# Tuning a minibinder against a DUF1840 protein

The target is a DUF1840 domain-containing protein from Pseudomonadota.

Target sequence: MLVKFISSETGELMMFAEVAHQLLAAVGKQGTVRGTFTVEEMLPAAKALKAAVERGEAPPSRDEEEESEKEKPVALGQRAWPFIDMLERTAQGGSRANIIWQATREF

Starting binder: SLFAPFYEDGNFVMRIPKKMTLEELKQYKKDVIAMMRANGVEDEETIQEAKDIFDEAIRKKEAEQ

Predicted starting complex, target first:
């Protein structure tokens, strides 16, 4: 089963429902047949997802690199980054920007 | 820049950029469906869902002409 996310600014994003559930859960959303992100929700959600990815990719505890380059986890980052990008770019679309998702059934 | 489909270990994430032209979108549909099948996506309901998503995007793009 696929879930489709529609951004007023960037276009569409589709993914397996299992991935969509994980991403929505990380930002406090449920796998409803349809849902939305308001523009006010988008940057906080992007920050929450980035923090989750960074915790999963904690850098080695060697040296003092607090500003070490973020390295996306091979699986998690590739899975999450298109959605993070959608949130951040859509948030720049002004007060009328939105994101919705649609599925054939609850997931 | 163009967003390539991502498929890894039974996970699938794919973008349809708003700026994609009609001809690019039609070719992209074919490529993504072929990629899904080549990676073992055999669930015909899921394949049909992907086709329906692309077909709606194509209809929207055609309406912009």
């Amino acid at each position: 089963m696929l879930v489709k996310f529609i951004s007023s600014e960037t276009g569409e994003l589709m993914m397996f429902a299992e991935v969509a559930h994980q991403l929505l859960a990380a930002v406090g959303k449920q796998g409803t047949v349809r849902g939305t992100f308001t523009v006010e929700e988008m940057l906080p959600a992007a920050k929450a997802l980035k923090a989750a990815v960074e915790r999963g990719e904690a850098p080695p505890s060697r040296d003092e690199e607090e500003e070490s380059e973020k390295e996306k986890p091979v699986a998690l980052g590739q899975r999450a980054w298109p959605f993070i990008d959608m949130l951040e770019r859509t948030a720049q679309g002004g007060s009328r920007a939105n994101i919705i998702w649609q599925a054939t059934r609850e997931f | 820049s163009l967003f390539a489909p991502f498929y890894e270990d039974g996970n699938f994430v794919m973008r349809i950029p708003k700026k994609m032209t009609l001809e690019e979108l039609k070719q992209y549909k074919k490529d993504v469906i072929a990629m899904m099948r080549a990676n073992g996506v055999e669930d015909e309901e899921t394949i049909q869902e992907a086709k329906d998503i692309f077909d709606e995007a194509i209809r929207k793009k055609e309406a912009e002409q």

Every structure here is a computed model, and every effect on binding is predicted from those models rather than measured.

## The binder's second strand and second helix

Q: With the starting binder as the template, what happens when its second strand takes M14Y and R15F?

A: Computed binding goes up, and this design becomes the template. Binder Y14 keeps the backbone hydrogen bond and packing that methionine had with target M14. Binder R15 lay against target L13 and P82 and formed a salt bridge with target D85; phenylalanine instead spreads over target T10, G11, E12, L13 and M86. Covering that surface with a ring may be worth more than the charge pair, though neither change is tested separately.

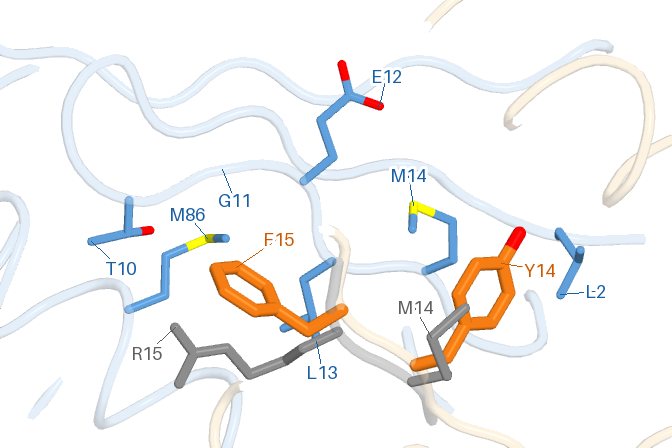
R15F and M14Y are shown with old side chains in gray, new ones in orange, and target residues including L13, M14 and M86 in blue. Here and below, any dashes link polar atoms that lie close in one sampled model; the text counts only contacts that most of the models share.

Q: What does E49I do in the binder's second helix?

A: Predicted binding is greatly reduced, so glutamate stays. Binder E49 touches target M1 and hydrogen-bonds to the backbone of target L2, whereas the variant cannot be placed reliably on the target. Isoleucine has no polar side-chain atoms, which suggests that this bond helps anchor the helix.

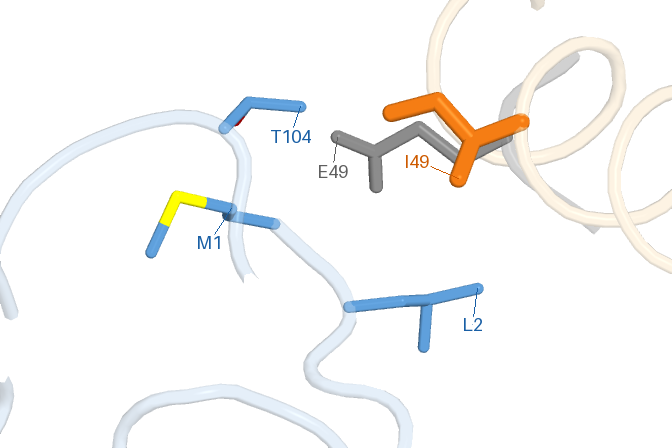
E49I is shown beside target M1, L2 and T104.

## The binder's loops and the surrounding fold

Q: How does the binder fare with L2Y near its N-terminus and A50E in the second helix?

A: The pair is computed to be strongly unfavorable and is dropped. In the template, binder L2 rests against target D85 and R89, while binder A50 grazes target L2. A charge beside that leucine could be costly, but the variant yields no dependable arrangement in which to check.

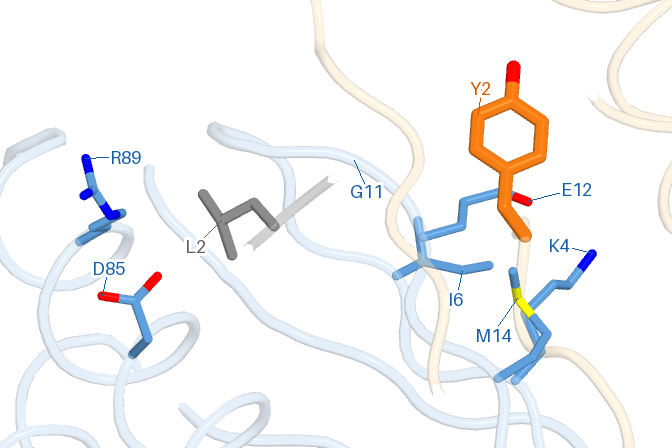
L2Y is laid onto the earlier design's pose, with target residues including D85 and R89.

Q: Suppose a step combines V13I in the second strand, I16N in the following loop and A38E in the first helix. Which way does it go?

A: Computed binding goes down, and the template stands. The binder shifts: position 13 leaves target L13 and P82 and takes over the backbone pairing with target M14 from binder Y14. Position 16 trades its backbone bond with target E12 for a hydrogen bond to the backbone of target T10. Position 38 has no lasting contact either way. This step alone cannot say which change does the harm.

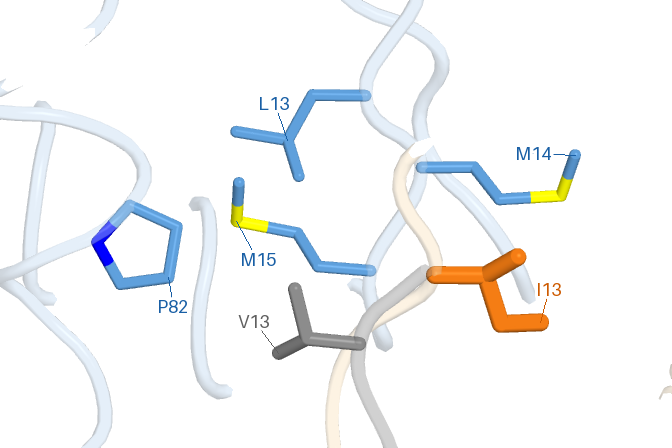
V13I appears with target L13, M14, M15 and P82.

Q: What about L2H together with A50Y and K60N in the second helix?

A: They are predicted to diminish binding sharply, and none is kept. Binder K60 forms a salt bridge with target E12, although it also sits near the like charge of target K4; asparagine would remove both effects. Tyrosine needs far more room than the alanine beside target L2, and histidine replaces the leucine that meets target D85 and R89. With no trustworthy model of the bound variant, the cause stays open.

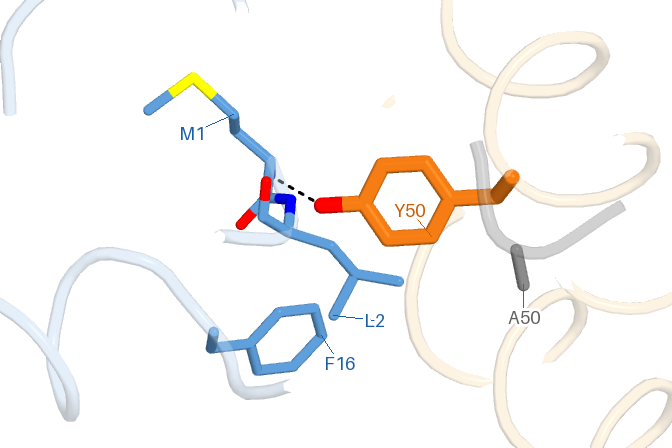
A50Y is drawn with target M1, L2 and F16.

Q: What follows from F15D in the second strand, along with the loop changes L2Y and K18I?

A: Computed binding falls a long way, leaving the template as it is. Of the broad patch under binder F15, aspartate retains only target L13, and it brings a negative charge toward a region with acidic residues. Binder Y2 loses the leucine's contacts with target D85 and R89. Binder I18 keeps the backbone pairing with target T10 but lacks the lysine's bond to the backbone of target S8. Any of these losses could contribute.

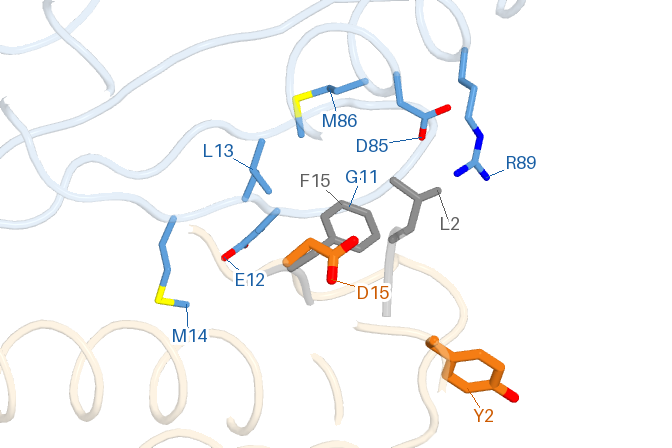
F15D and L2Y are shown with target residues including E12, L13, D85, M86 and R89.

Q: Now take F6H in the first strand, G10N in the loop after it, and E49V. What is the effect?

A: Predicted binding is much reduced, and the changes are set aside. In the template, binder F6 leans on target Q78 and R79, and binder G10 just reaches target F16. The variant finds no convincing position. Valine, like isoleucine, cannot supply the side-chain hydrogen bond of binder E49, a plausible cause that is entangled with the other changes.

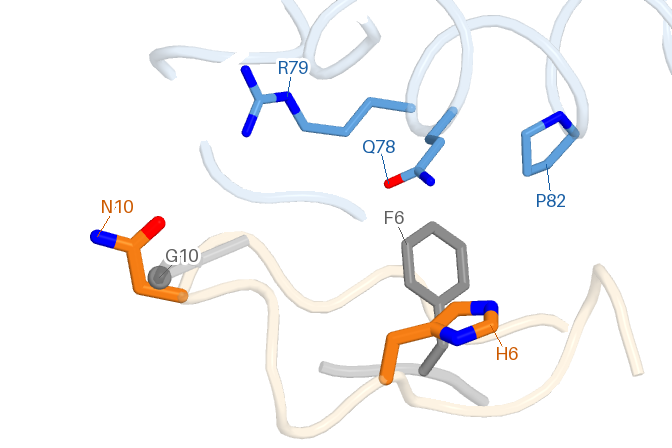
F6H and G10N appear with target Q78, R79 and P82.

## Position 15 and the second helix

Q: What happens with the smaller side chains of F15L and E49A?

A: This step is computed to be highly unfavorable and is not carried forward. The bound arrangement is too uncertain to read. Presumably leucine covers less of the surface around target L13 and M86, while alanine forfeits the bond to the backbone of target L2.

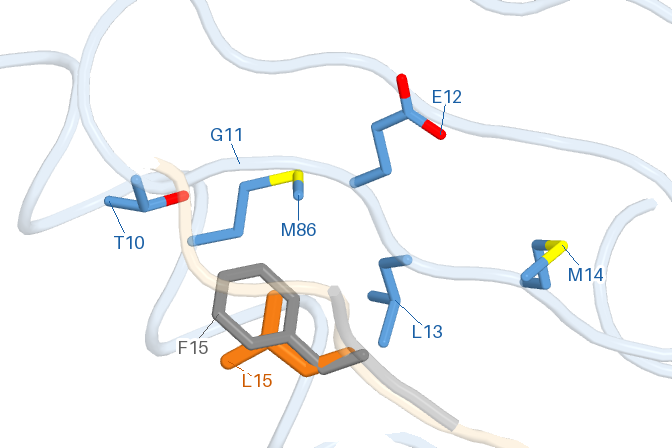
F15L is shown against target T10 through M14 and M86.

Q: And if F15L comes with E45P and K60E, both in the second helix?

A: Computed binding goes down steeply, so the template holds. Binder L15 reaches only target E12 and L13. Proline removes the salt bridge from binder E45 to target R105, and K60E turns an attraction to target E12 into a meeting of negative charges. Thinner packing and poorer charge matching probably share the blame.

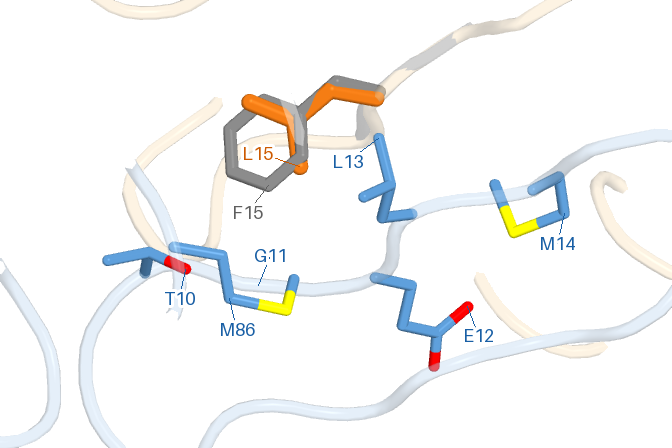
F15L is drawn with target residues including E12, L13 and M86.

## The loop after the second strand

Q: What does I16N do by itself?

A: It is predicted to boost binding and joins the template. Binder I16 paired its backbone with target E12 and touched target M14. Asparagine, whose amide suits exposed backbone groups, bonds to the backbone of target T10 and nestles against target T10 and G11. The strand slides as well: binder V13 replaces Y14 as the backbone partner of target M14, and binder F12 moves from target F16 to target L13 and P82.

The gain may come from this whole realignment. It also suggests that the earlier loss involving I16N arose from adding V13I, A38E or both.

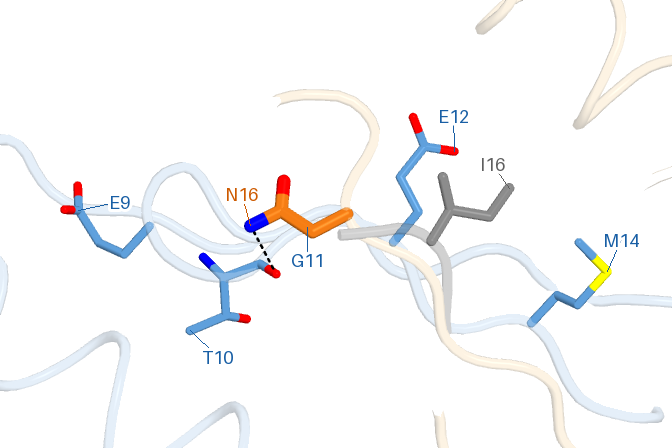
I16N is shown with target E9, T10, G11, E12 and M14.

## The edges of the interface

Q: How do the loop changes A4G and T21S fare alongside F54L in the second helix?

A: Predicted binding is reduced, and all are dropped. Binder positions 4 and 21 have no consistent partner before or after, and position 54 meets target M14 with either side chain. The contacts do not explain the decline.

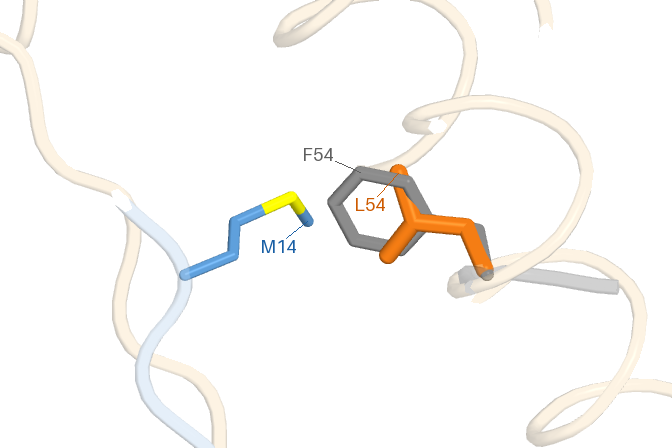
F54L appears beside target M14.

Q: What comes of L2I alone?

A: Predicted binding is essentially unchanged, so the template keeps leucine. In the shifted arrangement, neither side chain holds a steady contact. Binder F12 picks up target V19, with no evident benefit.

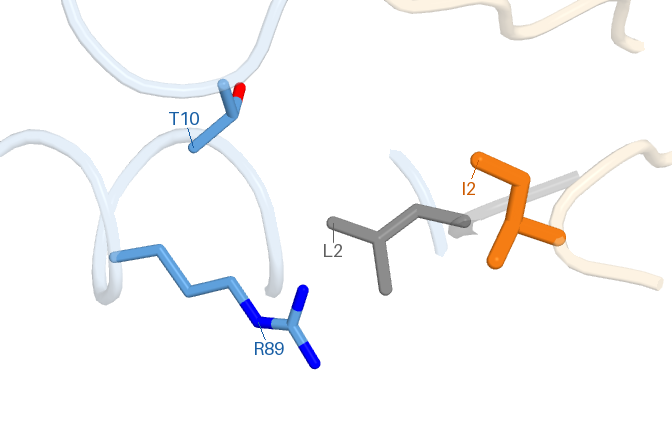
L2I is drawn with target T10 and R89.

Q: What about K19L, which removes a charge from the loop after the second strand?

A: Computed binding stays about level, and lysine remains. Neither residue engages the target consistently, which probably explains the indifference.

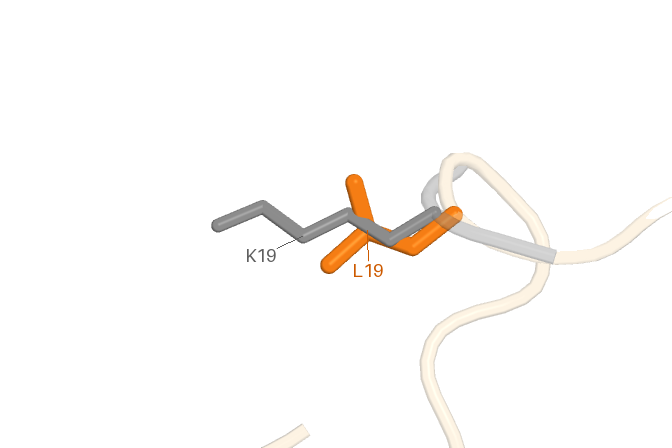
K19L is shown with no target residue near enough to draw.

Q: What happens when L2I and F54L are combined with E8M in the first strand?

A: Predicted binding is improved, and all three enter the template. Binder I2 now lies against target W81, a suitable partner for a nonpolar side chain. Binder L54 only brushes target M14, and position 8 still has no regular contact. Elsewhere, binder Y14 moves its hydrogen bond from the backbone of target T10 to that of G11, and binder K18 bonds to the backbone of target S8. Since L2I alone was neutral and F54L appeared in an unfavorable set, no single change can take the credit.

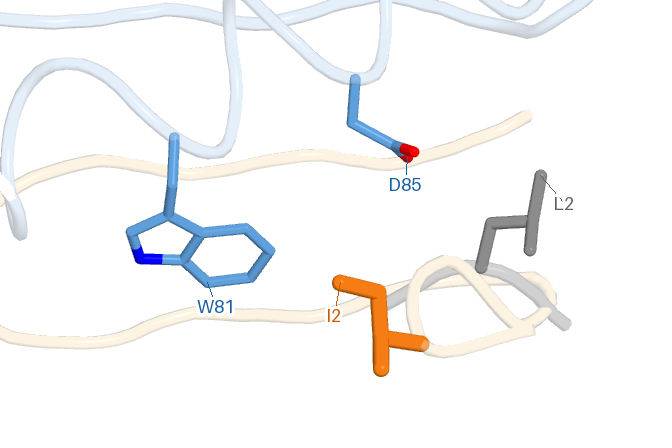
L2I is shown near target W81 and D85, with the old binder laid onto the new pose.

## Along the paired strands

Q: Where do G10V in the loop, F12L in the second strand and A50L in the second helix lead?

A: Together they are predicted to diminish binding greatly, and the template is retained. Binder F12 touches target L13, W81 and P82; leucine gives up target W81 for R79. Position 10 still only skims target F16, which loses its contact with binder V41. Binder L50 meets target L2 more fully than alanine did, but that apparently fails to offset the lost packing on the target's aromatic rings.

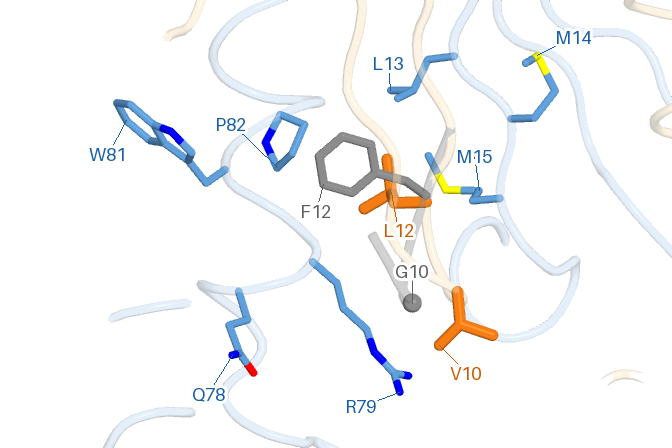
F12L and G10V appear with target residues including L13, R79, W81 and P82.

Q: What if Y14M and F15R restore the second strand's original residues?

A: The reversal is computed to be very unfavorable, so both rings stay. In the template, binder Y14 covers target G11, E12 and L13 and bonds to the backbone of G11, while binder F15 pairs its backbone with target E12. Without them, no reliable complex emerges. The aromatic pair seems to matter in the shifted arrangement too, although the individual shares remain unknown.

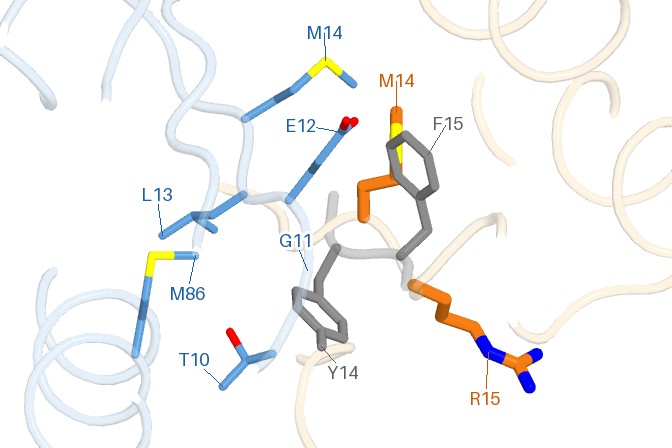
Y14M and F15R are shown with target T10 through M14 and M86.

## What this target wants from a binder

The best design carries L2I, E8M, M14Y, R15F, I16N and F54L. Its predicted binding is greatly improved over the start, and its interface is modelled with confidence.

Final binder: SIFAPFYMDGNFVYFNPKKMTLEELKQYKKDVIAMMRANGVEDEETIQEAKDILDEAIRKKEAEQ

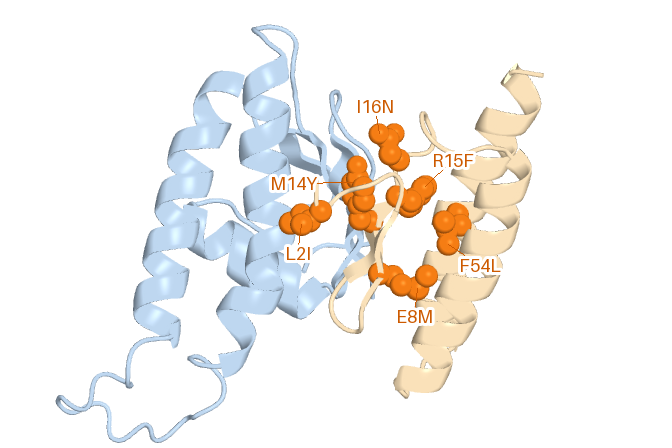
The whole final complex is shown with the target in pale blue, the binder in pale orange, and side chains that differ from the start as orange spheres.

The predictions favor a binder strand running along the target's own, with binder V13 and F15 pairing their backbones with target M14 and E12. They favor aromatic side chains at binder positions 14 and 15, taken together, and probably at 12, where the ring meets target L13, W81 and P82. Binder I2, F3 and Y7 add nonpolar cover around target W81.

Beside the strand, the models prefer polar groups that reach the target's backbone: binder N16 to target T10, and binder E49 to target L2. Both preferences are supported by single changes. Less directly supported are the bond from binder K18 to target S8 and the salt bridges from binder E45 and E56 to target R105 and K4.

The predictions argue against a nonpolar residue at binder position 49. From combined changes only, they also discourage removing the strand's rings, enlarging binder A50, or placing a negative charge next to target E12.